# Designing a minibinder for a DUF669 domain-containing protein

The target is a DUF669 domain-containing protein from Vibrionaceae.

Target sequence: MSQKVEKENEVDLFTIVKEGQSPKLSPKSESFLEYQIAYKEDDQEFYIRVSKNSSSGLFSNSWVRLEAIFALLDDQVGKTLKSTALKPVITGGSSNSSGFLAAILRTISILDPVPDNVFLHQVSERYEVVKTELRALASNPD

Starting binder: GIYTDDDEMLVIWYLNDRFDELAGRFSKEKLEELERIYESKIKELVKKYGYPIKVAIAIIDKELREYVARQ

This is the structural model for those sequences.
């Protein structure tokens, strides 16, 4: 009885703290993505995911831990990276998950484009400001 | 041949665009199956048969369009 109740209380509770829309990286695409950022009470961590593909095409809605993204990108400041560099933070999902995540990170100003190369991203000059803003979402959930 | 990160980005963009066009013609489960099959075919043409990535995509796109036309 108490073991079951404790396990149910520890089940993943995601509170949506931010959401929005993002264009896709492909210049030909006319559809868009929706994304969500949530706070998970169980581990007190923020997560981000694709929540919708407006084309009704394939996507993965698996949650990705924000601090895992930050740990990866902290090592990329001053460098360029391709969307595939994001694969280590993604668990499961479809083949387009890294490109979709990259598009969302561009939209929220974690990543910037690299001039003259549509495949490359760079860590945004606003990265540290945005990190701070995202980490503060739990303090002001509304 | 060599299947590079740039090749993978081109394949991902192709598959995303093509399968967006097919949304609504097939169930989600069928779209997932088809995406896996045709992605694998593109990779095979590059890795095993040495095709340039754009040629591999063109060949497999024709095959996929023919498959869809028969459905």
């Amino acid at each position: 009885m108490s073991q079951k109740v404790e396990k149910e209380n520890e089940v993943d509770l995601f509170t949506i703290v931010k959401e929005g829309q993002s264009p896709k990286l492909s210049p030909k695409s006319e559809s868009f993505l929706e994304y969500q950022i949530a706070y998970k009470e169980d581990d007190q961590e923020f997560y981000i995911r694709v929540s919708k593909n407006s084309s009704s095409g394939l996507f993965s809605n698996s949650w990705v831990r924000l601090e895992a993204i930050f740990a990866l990108l902290d090592d990329q400041v001053g460098k360029t990276l391709k969307s595939t560099a994001l694969k280590p933070v993604i668990t499961g999902g479809s083949s387009n998950s890294s490109g979709f995540l990259a598009a969302i990170l561009r939209t929220i100003s974690i990543l910037d484009p690299v001039p003259d190369n549509v495949f490359l991203h760079q860590v945004s000059e606003r990265y540290e400001v945005v990190k701070t803003e995202l980490r503060a979402l739990a303090s002001n959930p509304d | 041949g060599i299947y590079t990160d740039d090749d993978e980005m081109l394949v991902i963009w192709y598959l995303n665009d093509r399968f967006d066009e097919l949304a609504g013609r097939f169930s989600k489960e069928k779209l997932e199956e088809l995406e896996r099959i045709y992605e694998s075919k593109i990779k095979e043409l590059v890795k095993k048969y040495g095709y340039p990535i754009k040629v591999a995509i063109a060949i497999i796109d024709k095959e996929l369009r023919e498959y869809v036309a028969r459905q």

The structures and binding effects described here are computed, so however plausible, they remain unmeasured predictions.

## Round 1: E8P/E39L

In the binder's first helix, E8 rests against target T84 and forms a salt bridge with K87. In its second, E39 grazes target S95. What follows from E8P/E39L?

Prediction: Binding is expected to weaken, and no reliable placement emerges. Proline removes the charge and may distort the helix, though E39L could also contribute.

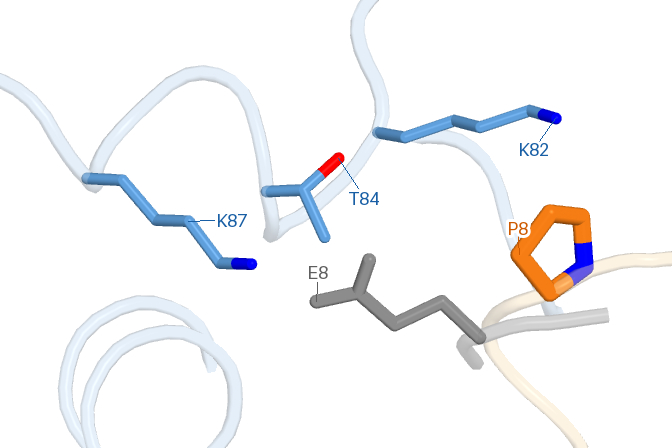
E8P near target K82, T84 and K87, with the old side chain gray, the new one orange and target residues blue. In every panel, a dashed line is a polar contact in that particular model; the text follows the consensus of the predictions, so the two can differ.

## Round 2: D6Y/L31I

Binder D6 pairs with target K82, while L31 lies against target L58. How does D6Y/L31I fare?

Prediction: The pair is predicted to be damaging, leaving the binding arrangement uncertain. Tyrosine cannot make the salt bridge, a plausible cost.

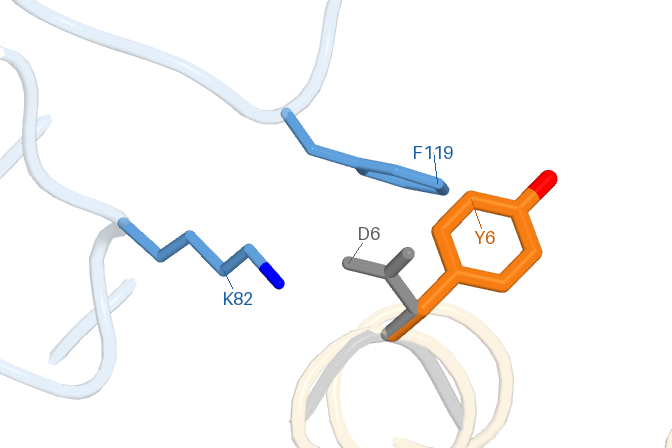
D6Y overlaid on the earlier pose, near target K82 and F119.

## Round 3: E8M/E32D

Binder E8 meets target T84 and K87, and E32 leans on target L58. What if E8M/E32D makes one neutral and the other shorter?

Prediction: The modelled interaction gets weaker, with no dependable pose. Either the missing charge or the reduced reach could be responsible.

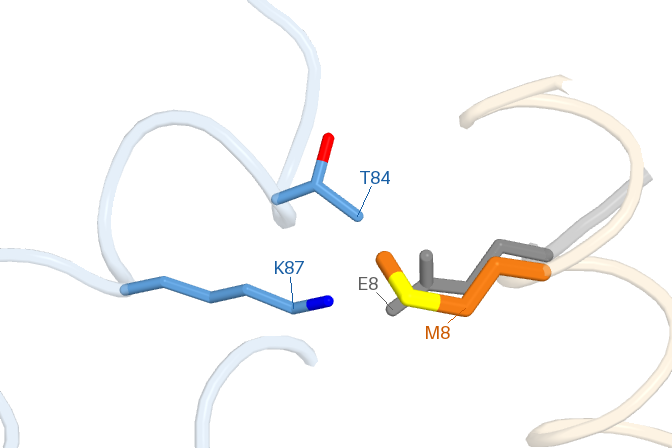
E8M overlaid on the earlier pose, near target T84 and K87.

## Round 4: D17E/E35Q

Binder D17 hydrogen-bonds to target S26, and E35 touches target L58. What does D17E/E35Q do?

Prediction: The changes are predicted to be tolerated, with binding about level, and the starting design remains the incumbent. Both contacts survive, probably because the replacements are chemically similar. Elsewhere, bonds form to target N96 and S95, while binder I12 leaves target N96 and binder D20 loses its bond to target S31.

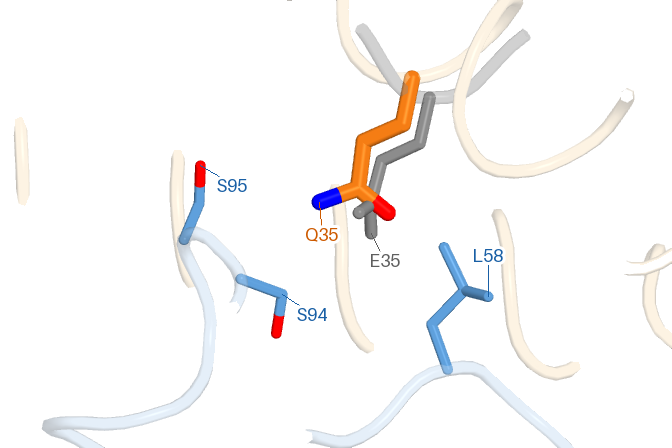
E35Q with target L58, S94 and S95.

## Round 5: A23V/E32S

Binder A23 sits in a loop against target S56, and E32 touches target L58. Where does A23V/E32S lead?

Prediction: It brings a predicted loss and an unresolved placement. Valine may crowd the loop, or serine may be too short to cover the target leucine.

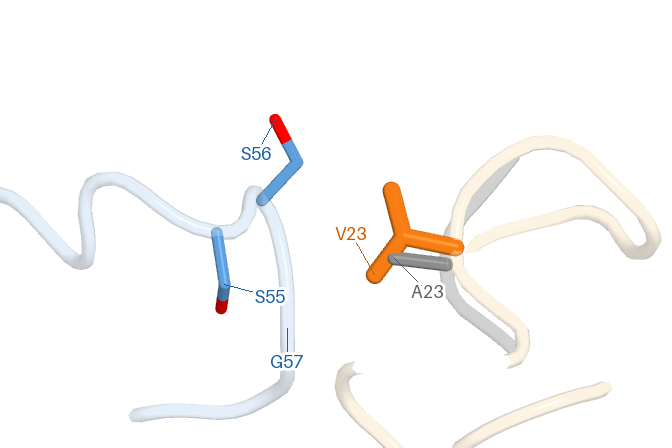
A23V overlaid on the earlier pose, near target S55, S56 and G57.

## Round 6: E8P/I12V

Binder E8 engages target T84 and K87, and one turn along, I12 contacts target N96. What comes of E8P/I12V?

Prediction: Predicted binding is weaker, without a trustworthy pose. Both proline variants lose ground, which suggests helix disruption, although neither tests it alone.

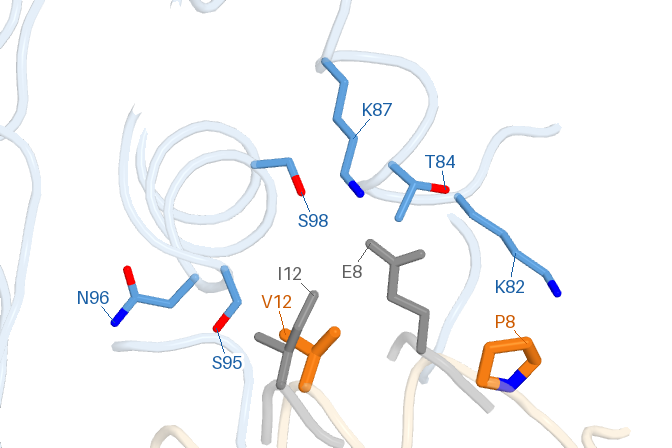
E8P/I12V near target T84, K87, S95 and N96.

## Round 7: M9E/N16D

Binder M9 lies against target S83 and F119, and N16 against target F100. How does the interface take the two acids of M9E/N16D?

Prediction: They are predicted to improve binding, and this design becomes the incumbent. E9 keeps methionine's contacts and hydrogen-bonds to the backbone of target S83 and T84. D16 still touches target F100 and gains a salt bridge with K24. These additions seem to outweigh the loss of binder D17's bond to target S26.

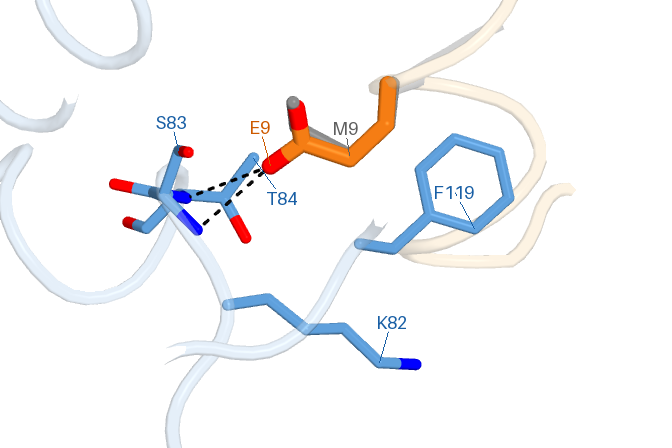
M9E with target K82, S83, T84 and F119.

## Round 8: V11L/I12T/E39Q

Binder V11 has no lasting target contact, I12 touches target N96, and E39 only brushes target S95. What should we expect from V11L/I12T/E39Q?

Prediction: A large predicted gain makes this the incumbent. T12 contacts target S95 and N96, Q39 hydrogen-bonds to S95, and L11 still has no steady partner. Neutral polar side chains plausibly suit this polar patch, but no single change can take the credit.

The binder also shifts. Its D5 bonds to target T84 and its D16 to target N53, while its E8 leaves T84 and its E9 loses both backbone bonds.

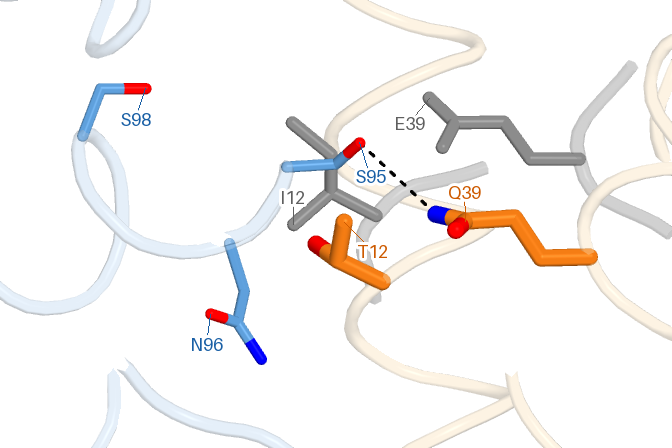
I12T/E39Q with target S95, N96 and S98.

## Round 9: D6Q/D16E

Binder D6 pairs with target K82 and touches F119. Binder D16 pairs with target K24 and hydrogen-bonds to N53 and S55. What is the effect of D6Q/D16E?

Prediction: The modelled interaction gets much weaker, and its geometry is uncertain. Q6 lacks the charge, while E16 may be too long for a network that fits aspartate.

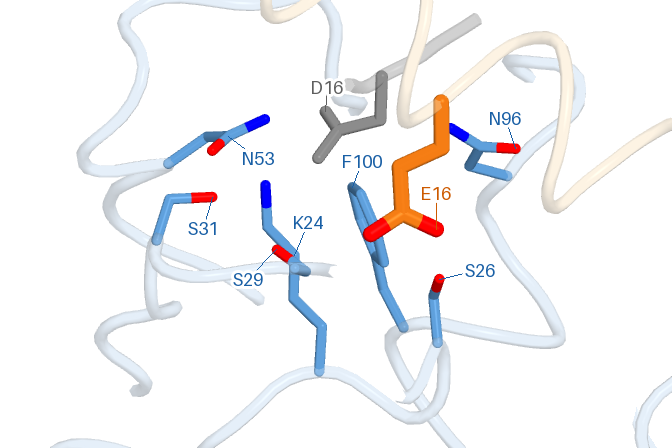
D16E near target K24, N53 and F100.

## Round 10: D6L/E32K

Binder D6 meets target K82 and F119, and E32 meets target L58. How about D6L/E32K?

Prediction: These changes are predicted to be severely damaging. L6 still touches target F119 and K32 still touches target L58, but the salt bridge to K82 is gone. Charge probably matters more than nonpolar contact at position 6, though the reversal at 32 may also hurt.

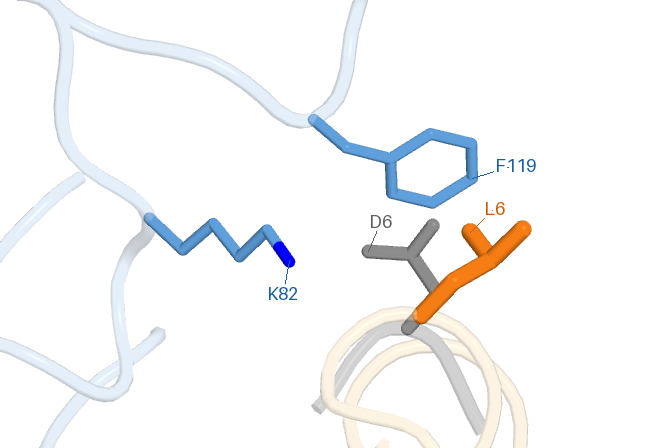
D6L with target K82 and F119.

## Round 11: D6N/D20L

Binder D6 pairs with target K82. Binder D20 rests on target S55 and bonds to the backbone of S56. What happens with D6N/D20L?

Prediction: Predicted binding is far weaker, with no clear docking arrangement. Asparagine keeps aspartate's shape without its charge, and leucine's side chain cannot hydrogen-bond, so both sites may suffer.

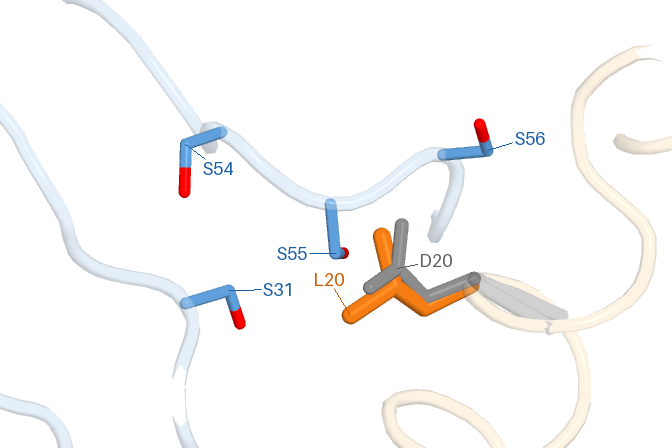
D20L overlaid on the earlier pose, near target S31, S54, S55 and S56.

## Round 12: E9Q/D17Q/E32K

Binder E9 bonds to target S83 and touches F119, D17 skims target S26 and S29, and E32 contacts target L58. What does E9Q/D17Q/E32K bring?

Prediction: The predicted loss is large, and the placement doubtful. Removing three acids and adding a lysine may suit this lysine-bearing target surface poorly.

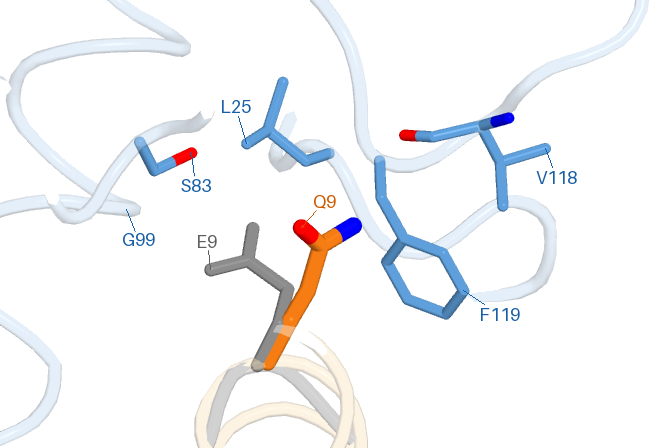
E9Q overlaid on the earlier pose, near target S83, V118 and F119.

## Round 13: I2P/E8A

Binder I2, in the opening loop, has no steady target contact, while E8 pairs with target K87. How does I2P/E8A compare with the incumbent?

Prediction: It is predicted to be advantageous and takes over as incumbent. Neither new residue holds a target contact, and binder K43 loses a hydrogen bond to target S95. The contacts do not explain the gain, but the K87 salt bridge appears dispensable here.

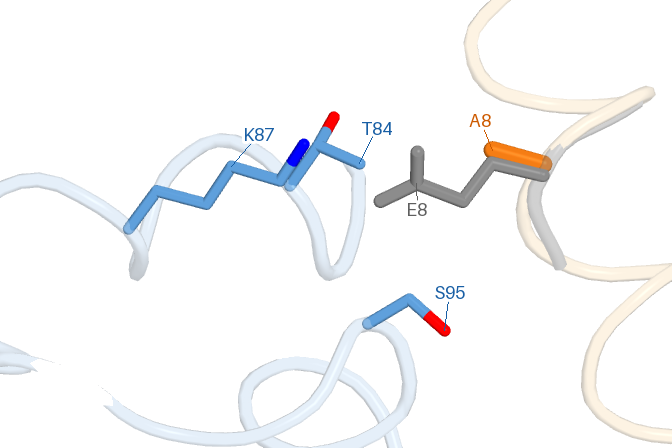
E8A with target T84, K87 and S95.

## Round 14: G1N/L10E

Binder G1 has no regular partner, and L10 lies against target F119. What results from G1N/L10E?

Prediction: The pair is predicted to impair binding sharply. N1 finds no partner, and E10 scarcely reaches target F119, whose ring probably prefers leucine. Binder E35 and Q39 also lose their bonds to the target's L58 backbone and S95, respectively.

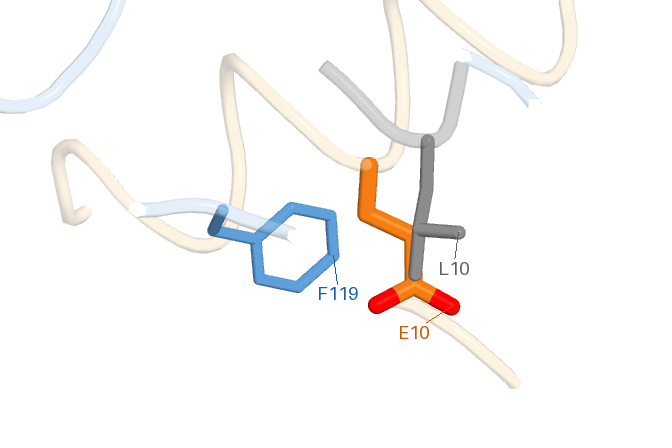
L10E with target F119.

## Round 15: L10E/I37E/K43I

Binder L10 touches target F119, while I37 and K43, in the second helix, make no sustained target contact. How does L10E/I37E/K43I turn out?

Prediction: Modelled binding is much weaker. E10 does contact target F119, positions 37 and 43 stay unengaged, and binder E35 again loses its backbone bond. The two losses share L10E, suggesting that a charge fits poorly here even when contact persists.

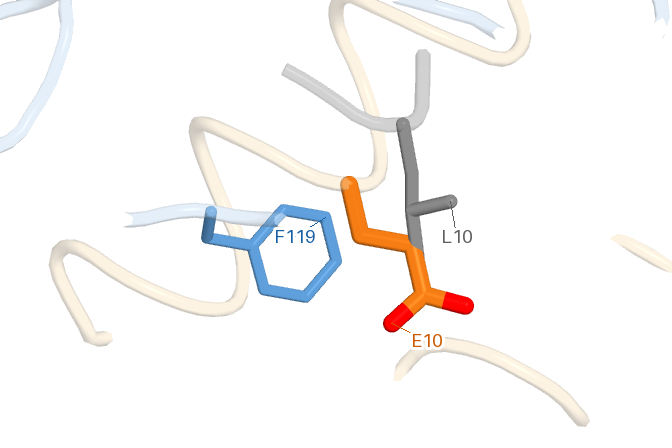
L10E beside target F119.

## Round 16: A8E/K43I

Neither A8 nor K43 of the binder holds a steady target contact. What does A8E/K43I do?

Prediction: Predicted binding is stronger, and both changes are kept. E8 restores the salt bridge with target K87, while I43 has no stable partner. The bridge may help, but removing a positive charge could too.

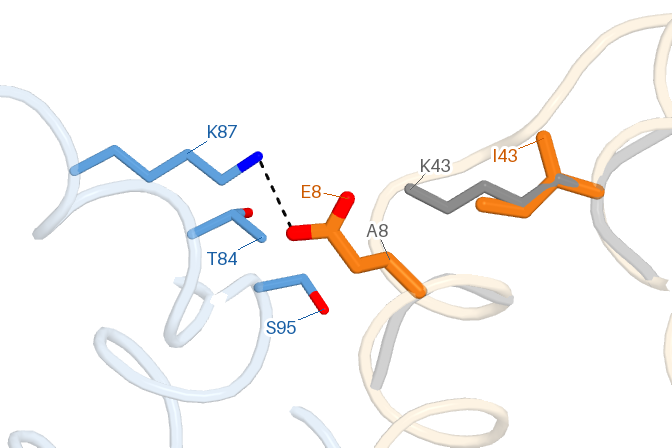
A8E/K43I with target T84, K87 and S95.

## What the predictions favor

The best design comes from round 16. It carries I2P/M9E/V11L/I12T/N16D/E39Q/K43I, with a confidently modelled interface and far stronger predicted binding than the start.

Final binder: GPYTDDDEELLTWYLDDRFDELAGRFSKEKLEELERIYQSKIIELVKKYGYPIKVAIAIIDKELREYVARQ

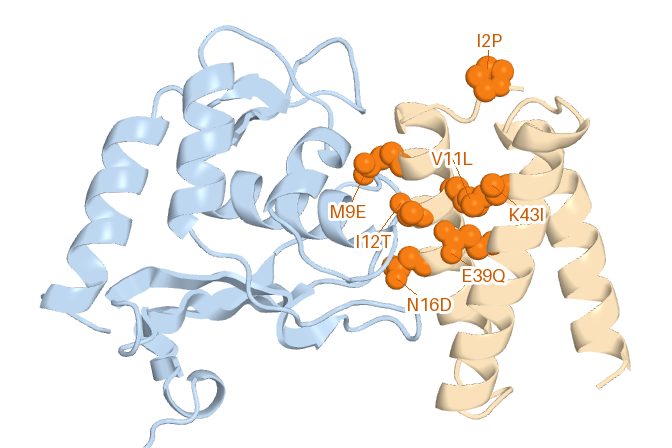
The final complex, with the target pale blue, the binder pale orange and side chains that differ from the start as orange spheres.

The predictions favor an acidic first helix, with binder D6 facing target K82 and D16 facing target K24, N53 and S55. Binder D5, E9 and D20 add hydrogen bonds to target T84, S83 and the S56 backbone, respectively. Binder E8 can pair with target K87, but seems optional.

Among these acids, the models retain nonpolar side chains: binder L10 against target F119, and W13, never varied, against target L25, S26, P27, V118 and F119. Neutral polar T12 and Q39 suit the target's S95 region, while the long side chains of binder E32, E35 and R36 cover target L58.

The predictions discourage removing the acid at binder position 6 or 20, lengthening D16, and placing proline at 8, glutamate at 10 or lysine at 32. Each of these comes with other changes, so the cases that recur, at positions 6, 8, 10 and 32, are the firmer warnings.